Side-chain swaps in a minibinder against a cyanobacterial protein tyrosine phosphatase

A loop tyrosine, offering both an aromatic ring and a hydroxyl, marked the site studied on this protein tyrosine phosphatase from Cyanobacteriota. The binder was a helical miniprotein of 87 residues. All structures and binding effects described here were computed, and would have to be confirmed by experiment.

Target sequence: MVYRLLFVCLGNICRSPAAENIMNHLIKEANLEEQIICDSAGTSSYHIGAAPDRRMKSAALSRGIEFRGRARQFDWFDFKQFDLILAMDQENYQNILVLDSQGVYKNKVRLICEFMTQHHEKQILDPYYGGRAGFDKVIDLLLDACGGLLEEIRQNHLYF

Starting binder sequence: DDVYARIRAQRGIDVRELPPREQRLFILIVRLQMIFERALHETIEEMRAAGDDDPADEHPAERLFARAHMRAQAELVDTFNRLFPNQ

Co-folded model of the target and the binder:
């Protein structure tokens, strides 16, 4: 069985592509590519089809992390396709729950900061209008959170 | 009933002459604008009632439309399921 993750932010050009590609990097290092698949999406339609933000790509590349994909919008069918949906901030979280009008998928939706073990931030804030330090901060938080997420999945959702 | 009269007045098409599945699809298409307009209005009223008119908001239009779109898609899915039940 394959465990399926979806990372969600507003535009799907900064935070959620970073989370996806960081998680793919960690999955590859753990030799879990056949057990865990991840993707990303945005709650907004403004950037559909766009490549990831060049500044975010640069910050990730400086850490040896490849960046791929194109922006897409989160939709209803994602609830059925993914086992866990990870929101970057509270606004992303609320927008996902608004789409789930009957509340049947609420247990699939979590804030990614819940999985951090080395940081205390409750949200990964949008770096779009910040300088390079904002993009580097996002990478640091996501490395922590995705590391904790991978460990949770290995312990609780994979069979050996 | 009212939806058939509205379609005929706006589009010049008598939807009742279409096969039943096409009738339901046409009704859904005509309702798309109303679904989005309601969702947008409800989102604006929600923000006003909560006092969310924060001038420090960095993405006011994008956040409004993102929330409204999620609300509209939820109503669209519900409407589709009523018009095209899985039985």
């Amino acid at each position: 069985m394959v465990y399926r993750l979806l990372f969600v932010c507003l535009g799907n050009i900064c935070r959620s592509p970073a989370a996806e590609n960081i998680m793919n990097h960690l999955i590859k290092e753990a030799n879990l590519e056949e057990q865990i698949i991840c993707d990303s999406a945005g709650t907004s339609s403004y950037h559909i089809g766009a490549a990831p933000d060049r500044r975010m790509k640069s910050a990730a590349l400086s850490r040896g992390i490849e960046f791929r994909g194109r922006a897409r919008q989160f939709d209803w069918f994602d609830f059925k396709q993914f086992d866990l949906i990870l929101a970057m901030d509270q606004e992303n979280y609320q927008n996902i729950l608004v789409l789930d009008s009957q509340g049947v998928y609420k247990n699939k939706v979590r804030l990614i900061c819940e999985f951090m073990t080395q940081h205390h931030e409750k949200q990964i804030l949008d770096p779009y209008y910040g300088g390079r330090a904002g993009f580097d901060k996002v990478i640091d938080l996501l490395l922590d959170a995705c590391g904790g997420l991978l460990e949770e999945i290995r312990q609780n959702h994979l069979y050996f | 009933d009212d939806v058939y009269a509205r379609i005929r007045a706006q589009r010049g098409i008598d939807v009742r002459e279409l096969p039943p599945r096409e009738q339901r699809l046409f009704i859904l298409i005509v309702r798309l604008q109303m679904i989005f307009e309601r969702a947008l209005h409800e989102t604006i009223e929600e923000m006003r009632a909560a006092g969310d008119d924060d001038p420090a908001d960095e993405h006011p239009a994008e956040r409004l439309f993102a929330r409204a779109h999620m609300r509209a898609q939820a109503e669209l899915v519900d409407t589709f399921n009523r018009l095209f039940p899985n039985q």

Each variant carried one or more swaps in the binder and was compared with the reference, the best design up to that point. The starting design, which had no reliably predicted position on the target, was the first reference.

The first variant combined R63→P, A74→Y and V77→I in helix 3, and was inferior by the score. Neither it nor the reference was placed reliably, so contacts could not explain the difference, although proline tends to disrupt a helix.

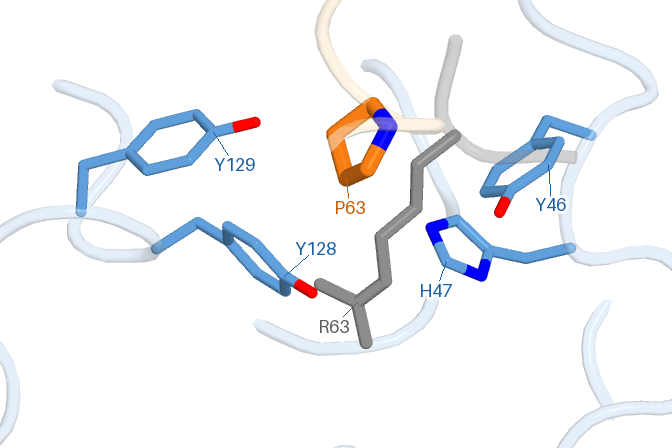
R63→P near target Y46, H47, Y128 and Y129, with the old binder laid onto the new pose, the old side chain gray, the new one orange and target residues blue. These views use one predicted model apiece and draw its polar contacts as dashes; only those that persist from model to model count as bonds in the text.

With A61→S and N81→M, also in helix 3, predicted binding was much stronger. The binder now took up a defined position. Its S61 hydrogen-bonded to target Y46 through both the backbone and a hydroxyl that alanine lacks, while its M81 laid a flexible, nonpolar side chain against target W76. The pair may have secured the helix at widely separated points, though their contributions were not isolated. This variant became the reference.

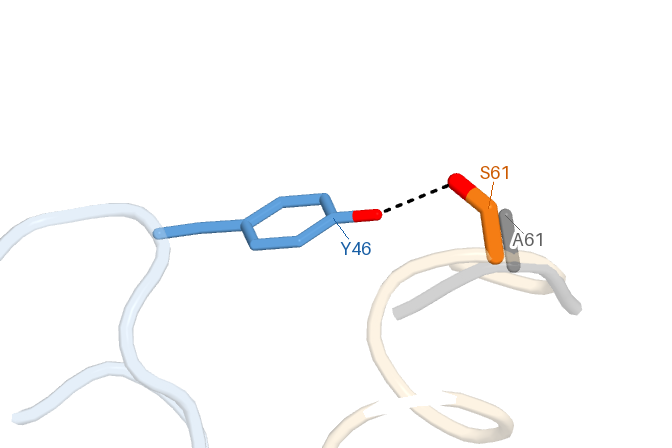
A61→S beside target Y46.

F26→R, in helix 2, was predicted to weaken binding greatly. Binder F26 had made no consistent contact with the target, yet the variant lost its defined position. Exchanging an aromatic ring for a charge may have disturbed the binder's own packing in this background, but the contacts gave no explanation.

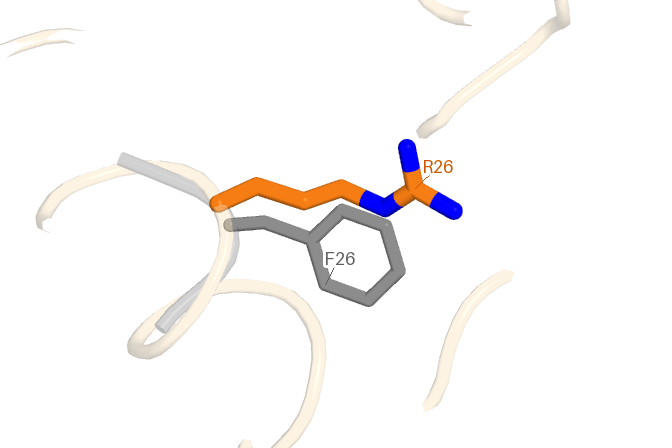
F26→R, with the variant laid onto the reference pose and no target residue near enough to draw.

A variant carrying E62→T, R67→D and Q73→W in helix 3 was far inferior by the score. In the reference, binder E62 lay against target L10, S44 and Y46 and hydrogen-bonded to S44. Binder R67 hydrogen-bonded to target N95 and touched V98, while binder Q73 bonded to the backbone of target W76. The variant could not be placed with confidence, plausibly because the swaps altered the reach and chemistry of all these polar groups at once.

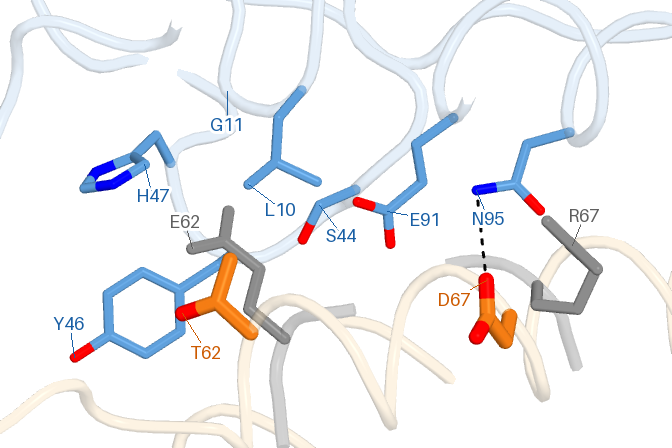
E62→T and R67→D among target L10, S44, Y46, E91 and N95.

Predicted affinity was much lower after Y4→K in helix 1 and E75→R in helix 3. Neither original residue had steadily touched the target, and no dependable complex emerged. The added positive charge or a change within the binder's fold might have been responsible, but the interface offered no direct clue.

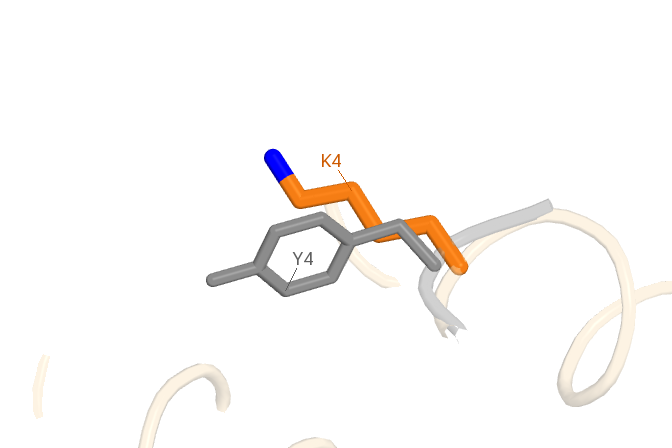
Y4→K, with the variant superimposed on the reference pose and no target residue within drawing range.

R63→Y, alone in helix 3, was predicted to diminish binding sharply. Binder R63 had rested against target E91 and formed a salt bridge with it, whereas the tyrosine variant had no settled position. A neutral ring cannot replace that pairing of charges, which suggested that this part of the target favored a long, positive side chain.

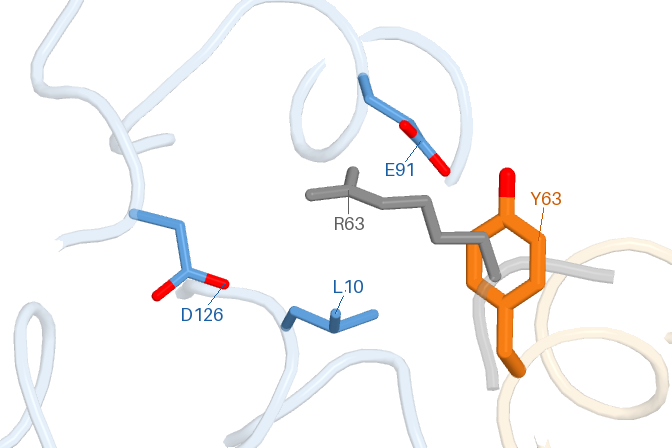
R63→Y near target L10, E91 and D126, with the variant laid onto the reference pose.

For A74→M in helix 3, predicted binding was weaker. The alanine had touched target L99, and the methionine reached both L99 and S101. Elsewhere, binder M70 gained contact with target Q73, but binder E58 lost its backbone hydrogen bond to target Y129, and binder H59 lost its bond to target D126 and its packing against Y128. The larger side chain may have levered the far end of the helix away from that loop.

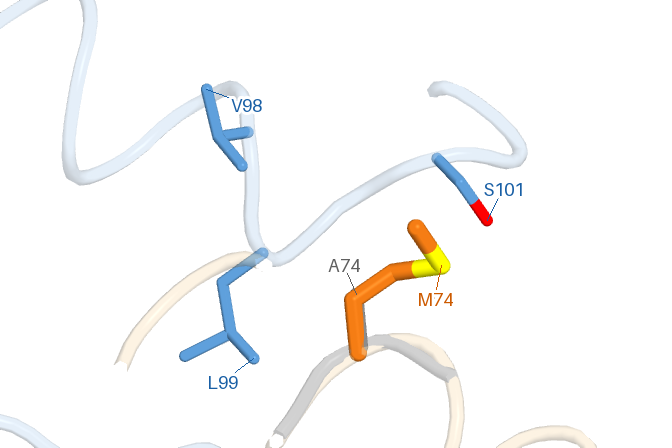
A74→M beside target V98, L99 and S101.

The combination of E58→L, H69→Y and V77→W in helix 3 proved far inferior by the score. Binder E58 had contacted target Y129, binder H69 had hydrogen-bonded to target Q73, and binder V77 had sat against target W76. The variant's placement was uncertain. Larger rings may have crowded a face that already fitted, although no single swap could be blamed.

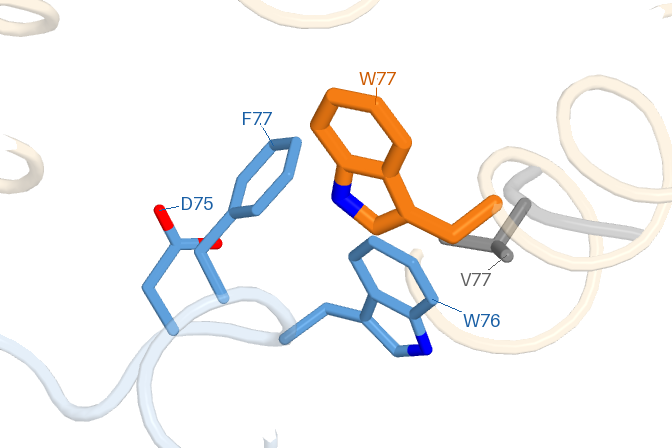
V77→W beside target D75, W76 and F77.

Together, E62→D, R67→Q and D78→E in helix 3 were predicted to weaken binding severely. Binder D78 had only grazed target Q102, whereas binder E62 and R67 had hydrogen-bonded to target S44 and N95, respectively. No reliable arrangement remained. Aspartate and glutamine can form such bonds, but are shorter than the residues they replaced and may have fallen short of these partners.

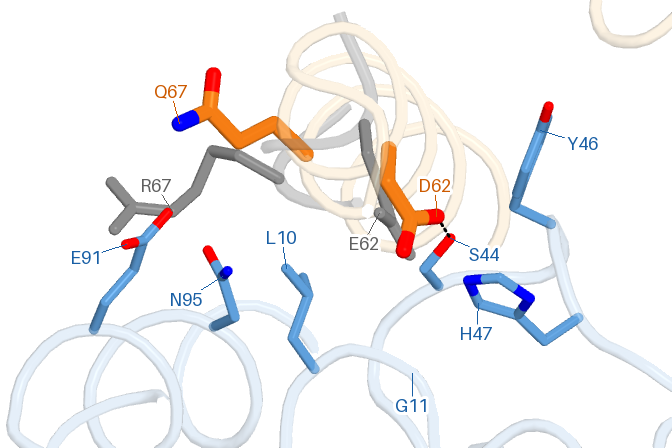
E62→D and R67→Q among target L10, S44, Y46, E91 and N95.

With S61→A, R67→K and D78→E in the same helix, predicted affinity was far lower. Alanine removed the hydroxyl that had bonded to target Y46, and lysine kept the charge of arginine without the broad guanidinium group suited to bonding with target N95. The binder lost its defined position, consistent with a role for either interaction, though an effect of D78→E could not be excluded.

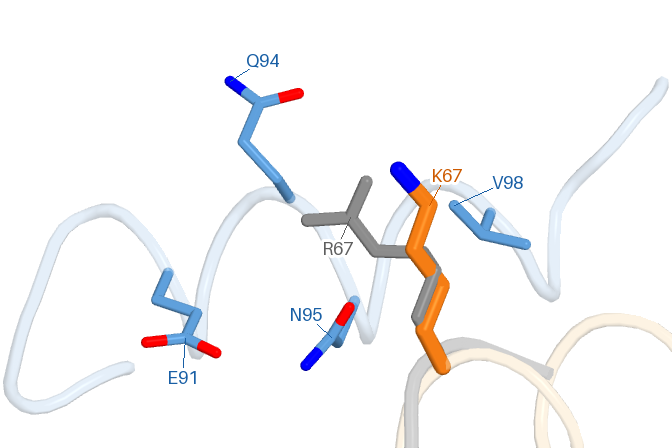
R67→K near target E91, Q94, N95 and V98.

Pairing F26→R in helix 2 with A68→S in helix 3 made predicted binding much weaker. Neither position had a persistent target partner in the reference, so the contacts again left the loss of a defined complex unexplained. The serine evidently did not compensate for the arginine.

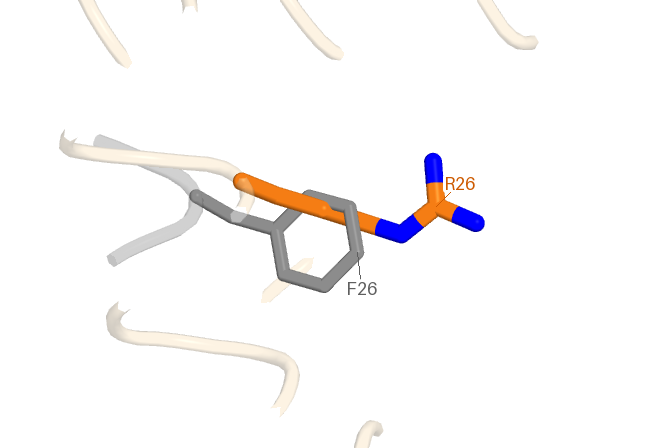
F26→R in the paired variant, laid onto the reference pose, with no target residue close enough to show.

S61→F, R63→Y and V77→Y, all in helix 3, were predicted to diminish binding greatly. These swaps removed the hydroxyl directed at target Y46 and the charge paired with target E91, and enlarged the side chain beside target W76. The variant found no convincing position, as had already happened with R63→Y alone.

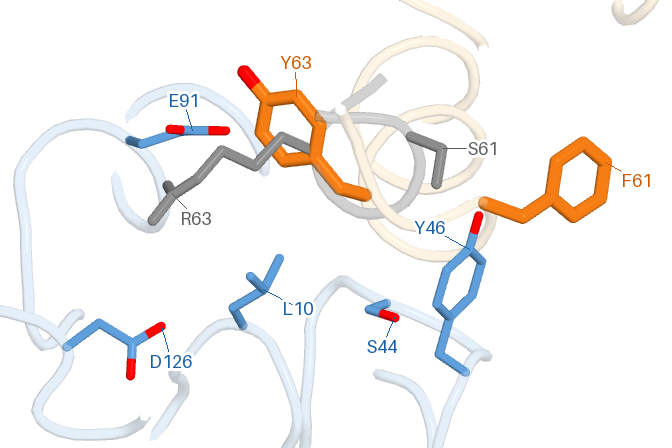
R63→Y and S61→F near target L10, S44, Y46, E91 and D126, with the variant laid onto the reference pose.

A variant with E62→R, R63→E and M81→A in helix 3 had much lower predicted affinity. Reversing the charges replaced the carboxylate bonded to target S44 and put an acid where arginine had paired with target E91. Alanine also offered little of methionine's surface to target W76. Repulsion and lost packing were both plausible reasons why the binder could no longer be placed securely.

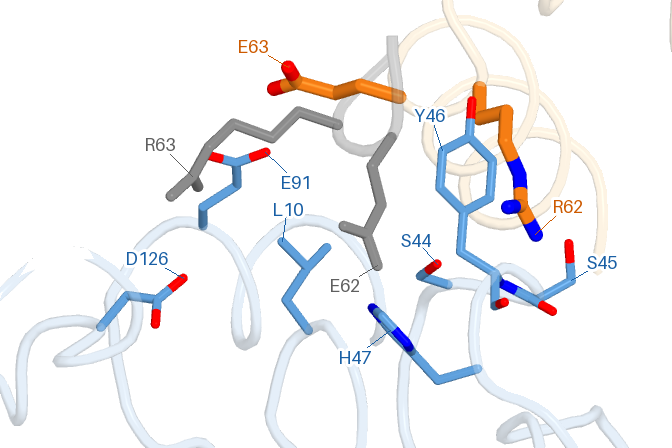
E62→R and R63→E near target L10, S44, Y46 and E91, with the variant laid onto the reference pose.

E46→R, in helix 2, was predicted to boost binding greatly. Neither glutamate nor arginine at this binder position held a steady target contact, but the binder shifted on the target. In helix 1, its Q10 now met target I48 and R72, and its R11 approached the like-charged target R72. Binder E58 lost its backbone bond to target Y129, and binder H59 lost its packing against target L10 and its bond to D126. The benefit therefore appeared indirect, perhaps arising from the binder's altered charge distribution. This variant became the reference.

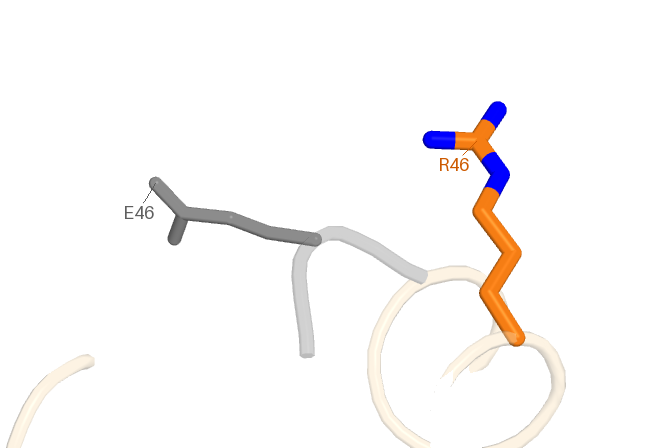
E46→R, with the old binder laid onto the new pose and no target residue near enough to draw.

Adding F26→R and E37→Q in helix 2 and P60→E in helix 3 was predicted to strengthen binding. In the shifted reference, binder F26 lay against target F77, and arginine preserved that contact. Binder Q37 kept the glutamate's packing against target S45 and added a hydrogen bond to its backbone, possibly because an amide can donate a bond where a carboxylate cannot. Binder position 60 had no lasting target contact before or after.

Elsewhere in this variant, binder Q10 gained a bond to the backbone of target Q73, and binder H59 met target Y129. Binder D57 and E58 no longer lay near the like-charged target D53 and D126, although D57 also lost contact with target Y128. The shifted position or the accompanying swaps may have made F26→R tolerable here, but nothing showed that it helped. All three swaps were retained.

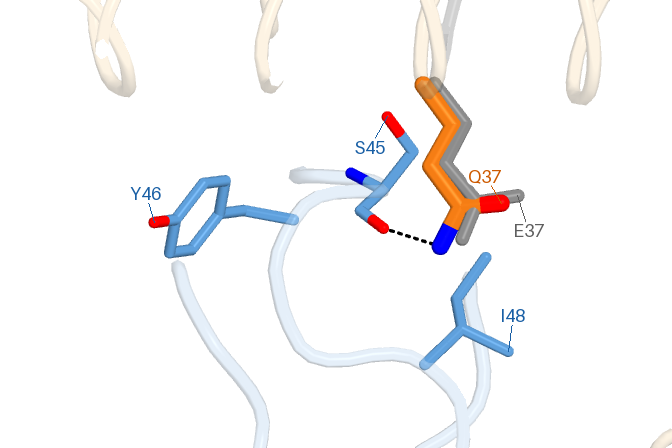
E37→Q beside target S45, Y46 and I48.

This design was the best overall and far superior to the start by the score. It carried F26→R, E37→Q, E46→R, P60→E, A61→S and N81→M, and its interface was predicted with confidence.

Final binder sequence: DDVYARIRAQRGIDVRELPPREQRLRILIVRLQMIFQRALHETIERMRAAGDDDPADEHESERLFARAHMRAQAELVDTFMRLFPNQ

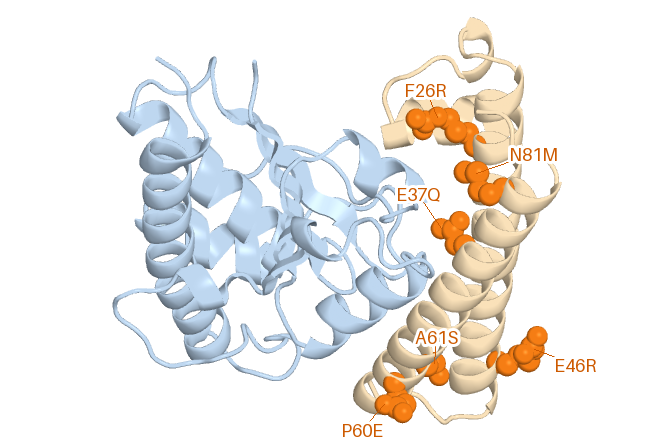
The final complex, with the target pale blue, the binder pale orange and side chains that differ from the start as orange spheres.

The predictions favored a binder whose helix 3 carried much of the interface through polar side chains of sufficient reach: glutamate at 62 for target S44, arginine at 63 for target E91 and arginine at 67 for target N95. Histidine at 69 and glutamine at 73 continued the hydrogen bonding, followed by nonpolar residues, with a small alanine at 74 against target L99 and valine at 77 and methionine at 81 against target W76. Serine at 61 was favored jointly with that methionine, although its bonds to target Y46 were absent from the final interface. Of these positions, only 63 and 74 were tested singly.

On helix 2, the predictions favored arginine at 46, apparently indirectly. In the preferred design, binder L40, H41 and I44 gathered around target Y46, binder L25 and I29 covered target F77, and a neutral amide at 37 met target S45. The changes to avoid were loss of the positive charge at 63, extra bulk at 74 and, on the less direct evidence of combined swaps, shorter polar side chains or new large aromatic rings along the contact face of helix 3.